A binder for this site has to solve two chemical problems at once. Part of the surface is helical and mixes acidic side chains with hydrophobic ones, so covering it takes water away from charges that then need new partners. Much of the rest is loop, which offers backbone hydrogen bonds but less of a fixed shape. The target is a transcriptional repressor from Bradyrhizobium, or possibly one domain of it, and the binder is a 68-residue minibinder.

Target sequence: MSDDELRNILIDFGIRPTRQRVSLIDLLLESERRPATIKSVVKHVQDNRRPISRATVRKSLRAFERSGLMSSCVAMGSRETCFTLNQLPANGSKADGR

Starting binder sequence: SRIIEAAFRVIREQDPEVDLDDIDSMRILRSPRAAYVFLRRRSDGSSLLVRISRERGEYRASLRRLSQ

Computed backbone of the complex, before any changes:
């Protein structure tokens, strides 16, 4: 996705579109992954060589949560907060093909 | 879903060469201002992005092809 489109998504959620937030949401939107802890997001950022510090990841995920772009929860039997994008997957071939 | 049906309508209107049977996954992201529909094409792995909003009582939509 282009940086302008990513910025527009953040703006539509009322989030200031900093470079680090744009880079982070780019990575999160490409993943159809389930809930993730801050630690796992930091690892994913590092694995994809994005220049985003752990502190920036934490701040950005909280901003995304406050805006409604993401939700958080505490998994059963865990003390760690998990974050998920507030998106609804659809069954691909059945939904598009009718 | 009404959002998916609207996205298909936008694609038929704005890019009728897209084969809707070629769409193999969809994700919906709803913001206060707009719904974003990400659609992936099976044939080449490319994606489409449909943004749907209602502004001043008017339906507005845009379609964009995304590269891999």
């Amino acid at each position: 996705m282009s940086d302008d489109e990513l910025r527009n998504i953040l703006i539509d959620f009322g989030i200031r579109p900093t470079r680090q937030r744009v880079s982070l949401i780019d990575l999160l939107l490409e993943s159809e992954r389930r809930p993730a802890t801050i630690k796992s997001v930091v690892k994913h950022v590092q694995d994809n060589r994005r220049p985003i510090s752990r502190a920036t990841v934490r701040k950005s995920l909280r901003a995304f949560e406050r805006s409604g772009l993401m939700s958080s929860c505490v998994a059963m039997g865990s003390r760690e907060t998990c974050f998920t994008l507030n998106q609804l997957p659809a069954n691909g071939s059945k939904a598009d093909g009718r | 879903s009404r959002i998916i049906e609207a996205a298909f309508r936008v694609i038929r209107e704005q890019d009728p060469e897209v084969d809707l049977d070629d769409i193999d996954s969809m994700r919906i992201l709803r913001s206060p201002r707009a719904a974003y529909v990400f659609l992936r094409r099976r044939s080449d792995g490319s994606s489409l992005l449909v943004r749907i909003s209602r502004e001043r009582g008017e339906y507005r939509a845009s379609l964009r092809r995304l590269s891999q």

Every structure and every effect on binding described here is a computational prediction, not a measurement.

In the starting model, the binder's first strand lies along a target loop, with backbone hydrogen bonds from binder Met26 and Ile28 to target Ala90 and Leu88, respectively. Binder Ser31, Arg33, Tyr36 and Arg51 gather around target Asp12, and binder Arg64 forms a salt bridge with target Glu5. Each round is compared with the reference, the best design so far, which is initially this one.

Round 1 makes the substitution F38M in the second strand, and the variant ranks level with the reference, which stays. Binder Phe38 rests against target Met1 and Leu29, whereas methionine reaches only Met1. The binder shifts, gaining packing on target Leu88 but giving up its hydrogen bond to Ala90 and some contact with Phe13 and Leu69. These gains and losses may roughly cancel.

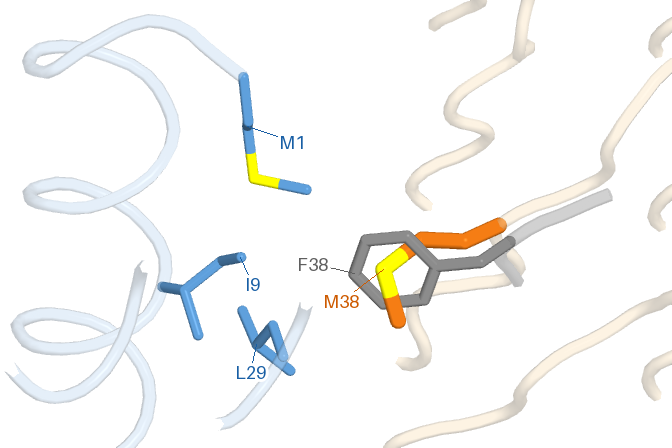
F38M, with the old side chain in gray, the new one in orange, and target Met1, Ile9 and Leu29 in blue. Here and below, any dashes link polar atoms that lie close in one sampled model; some don't hold up in repeat predictions, and the text doesn't count them.

Round 2 tries D22S in a binder loop, and predicted affinity is essentially unchanged. Neither aspartate nor serine holds a lasting contact with the target, so the charge removed here probably matters little. Asp22 stays.

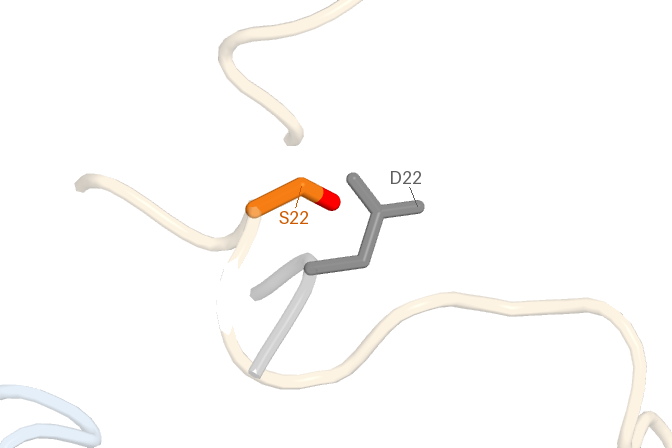
D22S, with no target residue near enough to show.

L20M, in round 3, scores about the same as the reference and is set aside. This loop position also lacks a steady partner on the target, and exchanging one hydrophobic side chain for another does not create one.

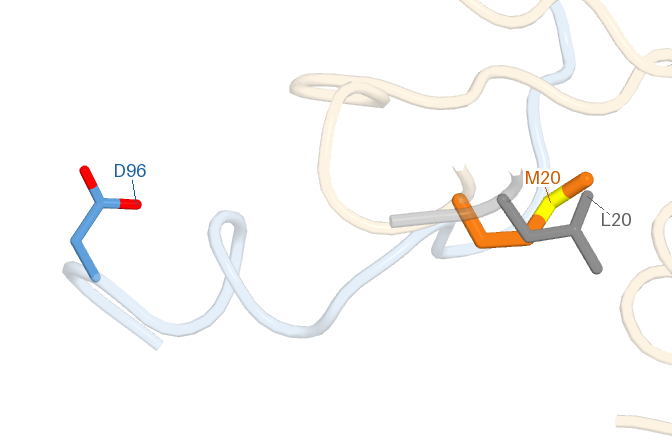
L20M, shown with target Asp96.

Round 4 combines L29Y/A34Q, and the variant ranks far worse. In the reference, binder Leu29 on the first strand nestles among target Phe13, Leu69 and Gln87, while binder Ala34 on the second only grazes target Asp12. The variant cannot be placed reliably on the target. Both substitutions add bulk and polarity, so crowding is plausible, but either could be responsible.

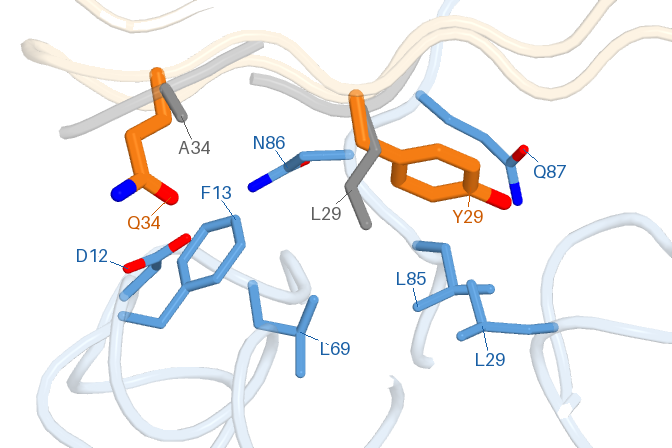
L29Y/A34Q overlaid on the earlier design's pose, with target residues including Asp12, Phe13, Leu69 and Gln87.

With R27E/R33H in round 5, predicted binding is weaker. Beforehand, binder Arg27 lies against target Gln87, and binder Arg33 touches target Asp12 while hydrogen bonding to the backbone of Ile11. Afterward, the binding arrangement is uncertain. Losing two positive charges and adding a negative one may suit a partly acidic site poorly, though the two effects cannot be separated.

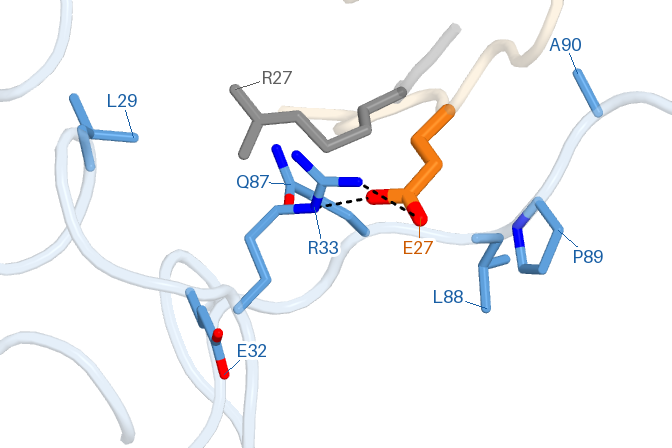
R27E, with target residues including Glu32, Arg33 and Gln87.

Round 6 tests R33V alone, which outperforms the reference in silico and replaces it. Valine at this loop position gives up the hydrogen bond to target Ile11 but still packs against Asp12. A short, branched side chain has less freedom to lose on binding than arginine does, which may outweigh the missing bond.

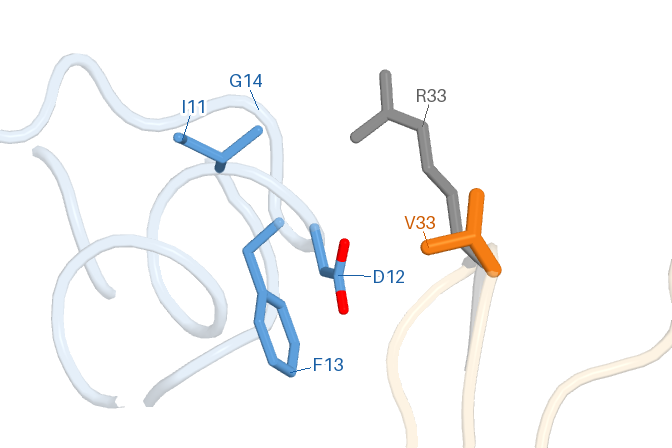
R33V beside target Ile11, Asp12, Phe13 and Gly14.

Round 7 introduces A35Y in the second strand, and predicted affinity increases. Binder Ala35 has no regular contact, whereas the tyrosine reaches target Leu88. Covering this hydrophobic side chain may explain the gain, even though binder Met26 loses touch with target Ala90 and binder Leu29 with target Leu69. The reference now carries Val33 and Tyr35.

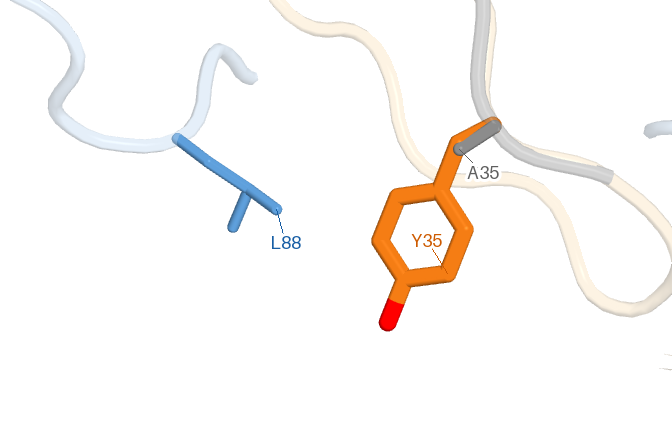
A35Y beside target Leu88.

Round 8 reverses a charge on the first strand with R30E, leaving the ranking about where it was. Both side chains lean on target Leu88, presumably through their hydrocarbon stems, which would make the charge at the tip unimportant. Arg30 is retained.

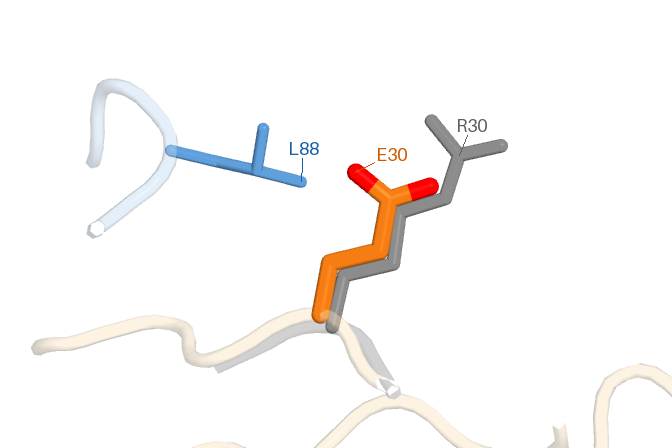
R30E next to target Leu88.

In round 9, I28M scores below the reference. Binder Ile28 packs against target Leu88 and Ala90 and shares a backbone hydrogen bond with Leu88. Methionine keeps both interactions with Leu88 but loses Ala90, and binder Tyr35 also comes away from Leu88. Isoleucine's branched shape favors strands and probably fits this stretch better than a flexible chain of similar size.

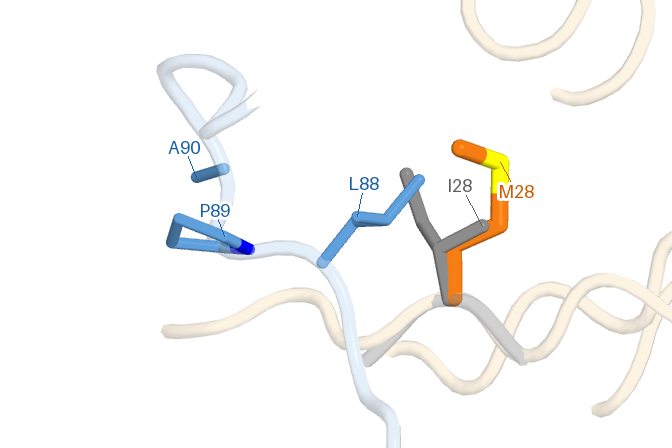
I28M with target Leu88, Pro89 and Ala90.

Round 10 pairs M26D/Y35V, and predicted binding is stronger, so both enter the reference. Binder Met26 only brushes target Ala90 and Asn91, while aspartate forms a salt bridge with target Arg33. At binder position 35, valine gives up the tyrosine's contact with target Leu88. The new charge pair is an appealing explanation, but valine also suits a strand, and neither substitution is tested alone.

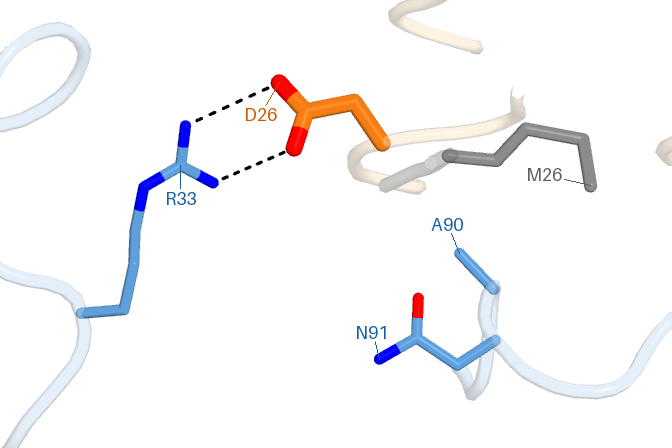
M26D with target Arg33, Ala90 and Asn91.

Round 11 makes I52V in the third strand, and predicted affinity decreases sharply. Neither residue has a steady contact with the target. Elsewhere, binder Arg30 leaves target Leu88, binder Asp26 gains a backbone hydrogen bond to target Ala90, and binder Leu29 picks up target Phe13 and Leu69. These contacts do not explain so large a drop; the missing carbon may matter to the binder's own packing.

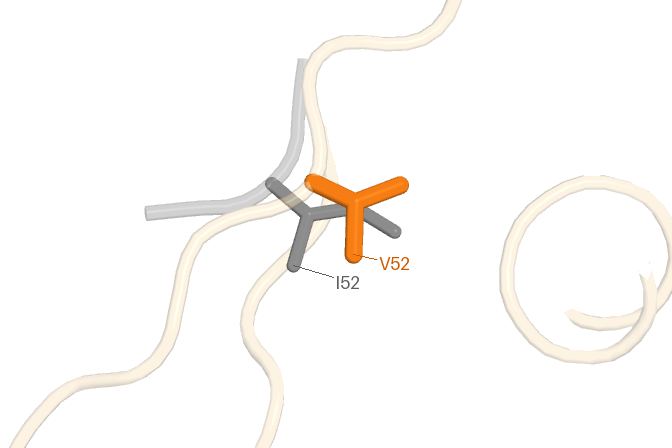
I52V, with no target residue within drawing distance.

R30N, in round 12, ranks on a par with the reference and is not adopted. The shorter, neutral asparagine meets target Leu88 as arginine does. Binder Leu29 loses its contact with target Gln87 at no evident cost.

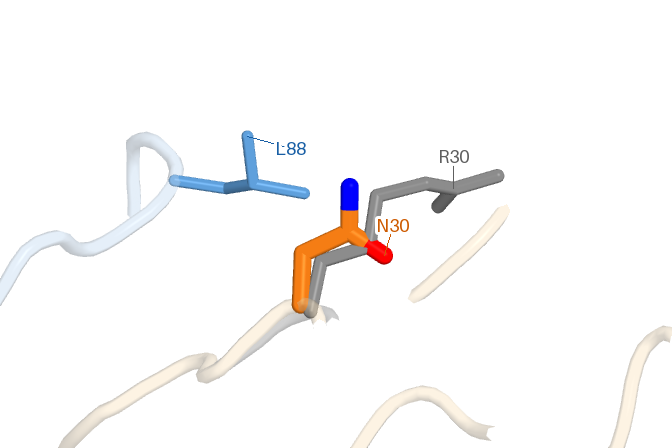
R30N alongside target Leu88.

Round 13 tries R30Q, with no appreciable change in predicted binding. Again the contact with target Leu88 survives while that between binder Leu29 and target Gln87 disappears. Arg30 stays, although positive, negative and neutral side chains all appear to serve here.

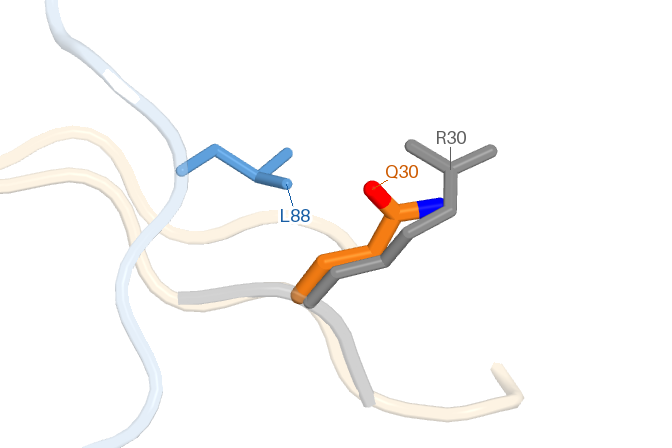
R30Q, shown with target Leu88.

Round 14 brings D26E/L66N, which underperforms the reference in silico. At binder position 26, the salt bridge with target Arg33 gives way to a backbone hydrogen bond with Ala90. On the fourth strand, binder Leu66 packs against target Met1, whereas asparagine hydrogen bonds to its backbone. The binder also moves: among other changes, it loses packing on target Leu88 and gains a salt bridge from its Arg40 to target Glu32. The new contacts apparently do not make up for the old, and either substitution could be the cause.

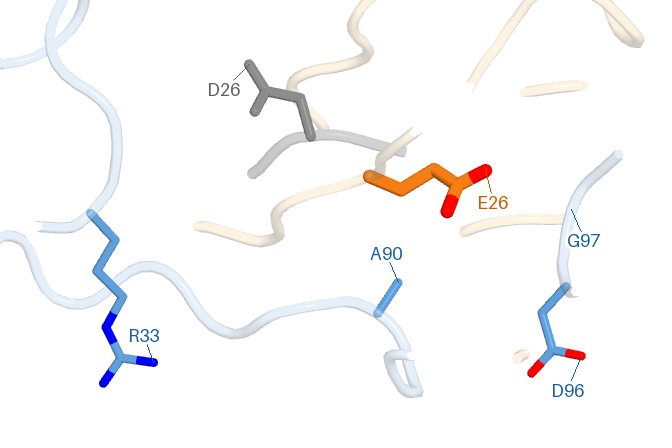
D26E with target Arg33, Ala90, Asp96 and Gly97.

In round 15, I28Y/L29W scores far below the reference. Binder Ile28 holds target Leu88 and Ala90, and binder Leu29 touches target Gln87, but with two aromatic residues in their place no dependable arrangement emerges. The rings may be too large for the strand to lie against the target loop. This echoes round 4, though neither round isolates position 29.

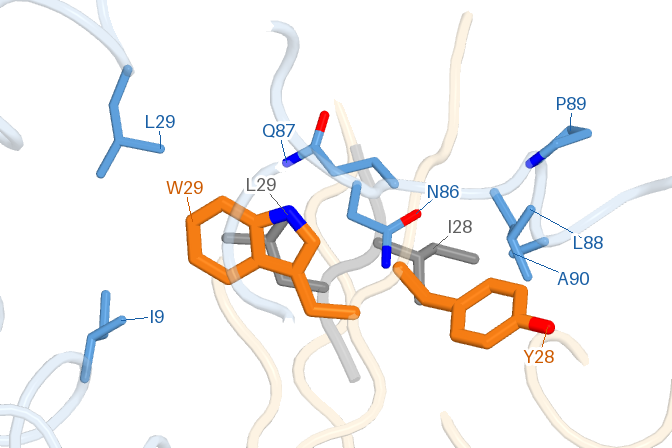
I28Y/L29W, with target residues including Ile9, Gln87, Leu88 and Ala90.

Round 16 places E5H in the binder's first helix, and predicted affinity holds steady. Neither side chain engages the target consistently. An extra hydrogen bond from the backbone of binder Asp26 to target Arg33 brings no clear benefit, and the reference stands.

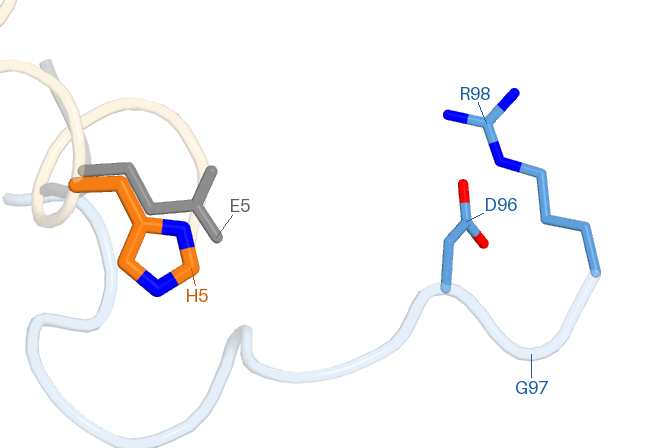
E5H, shown with target Asp96, Gly97 and Arg98.

V33M, in round 17, ranks worse. Valine and methionine both touch target Asp12, so the contacts alone do not explain the difference. Valine has now scored above both arginine and methionine, which suggests that this loop does better with a compact side chain than with a long, flexible one.

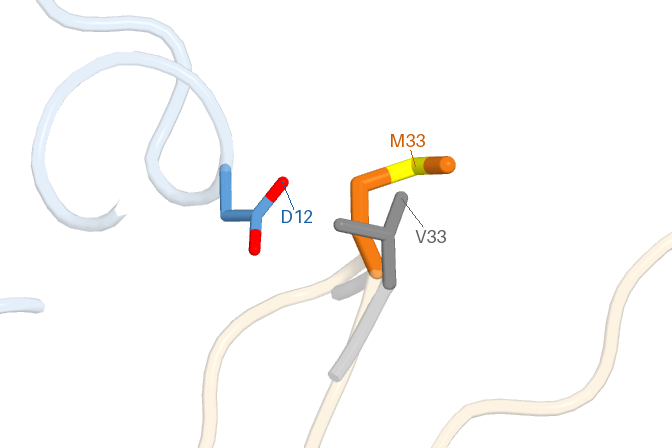
V33M next to target Asp12.

Round 18 tests S31R, and predicted binding is much weaker. Binder Ser31 sits at the end of the first strand against target Asp12 and Phe13, and the arginine variant cannot be positioned with any certainty. A positive charge near an aspartate might look attractive, but the likely reading is that arginine has no room here.

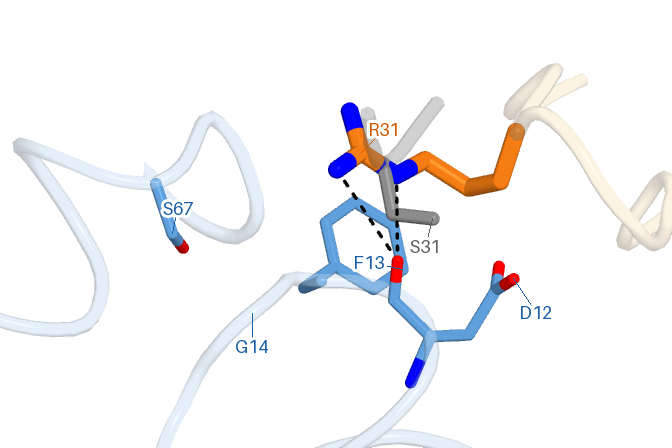
S31R with target Asp12, Phe13, Gly14 and Ser67.

The best design overall is the one from round 10. It differs from the start by M26D/R33V/A35V, ranks far better, and has a confidently predicted interface.

Final binder sequence: SRIIEAAFRVIREQDPEVDLDDIDSDRILRSPVAVYVFLRRRSDGSSLLVRISRERGEYRASLRRLSQ

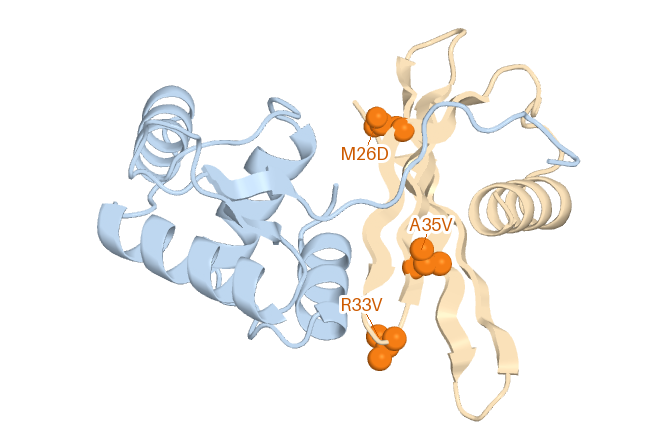
The whole final complex, with the target in pale blue, the binder in pale orange, and side chains that differ from the start as orange spheres.

For this target, the predictions favor a binder strand that lies closely along the loop from target Gln87 to Ala90. Binder Ile28 is central to it, supplying a backbone hydrogen bond and branched hydrophobic packing, with Arg27 and Leu29 on either side meeting target Gln87. Aspartate at binder position 26 pairs with target Arg33 and is favored in combination with Val35. Binder position 30 accepts varied polar side chains that can rest on target Leu88.

Near target Asp12 and Phe13, the predictions favor small binder residues: serine at 31 and valine at 33. In the best model, the target's acidic groups have polar partners, binder Tyr36 and Arg51 for Asp12 and binder Arg64 for Glu5, although those positions are never varied. Hydrophobic residues at binder positions 38 and 66 cover target Met1, with phenylalanine and methionine about equal at 38.

The predictions argue against long side chains at binder positions 31 and 33, methionine at 28, and shortening Ile52, even though it has no steady contact with the target. More tentatively, because the evidence comes from paired substitutions, they disfavor aromatic rings at 28 and 29, glutamate at 26 or 27, and asparagine at 66.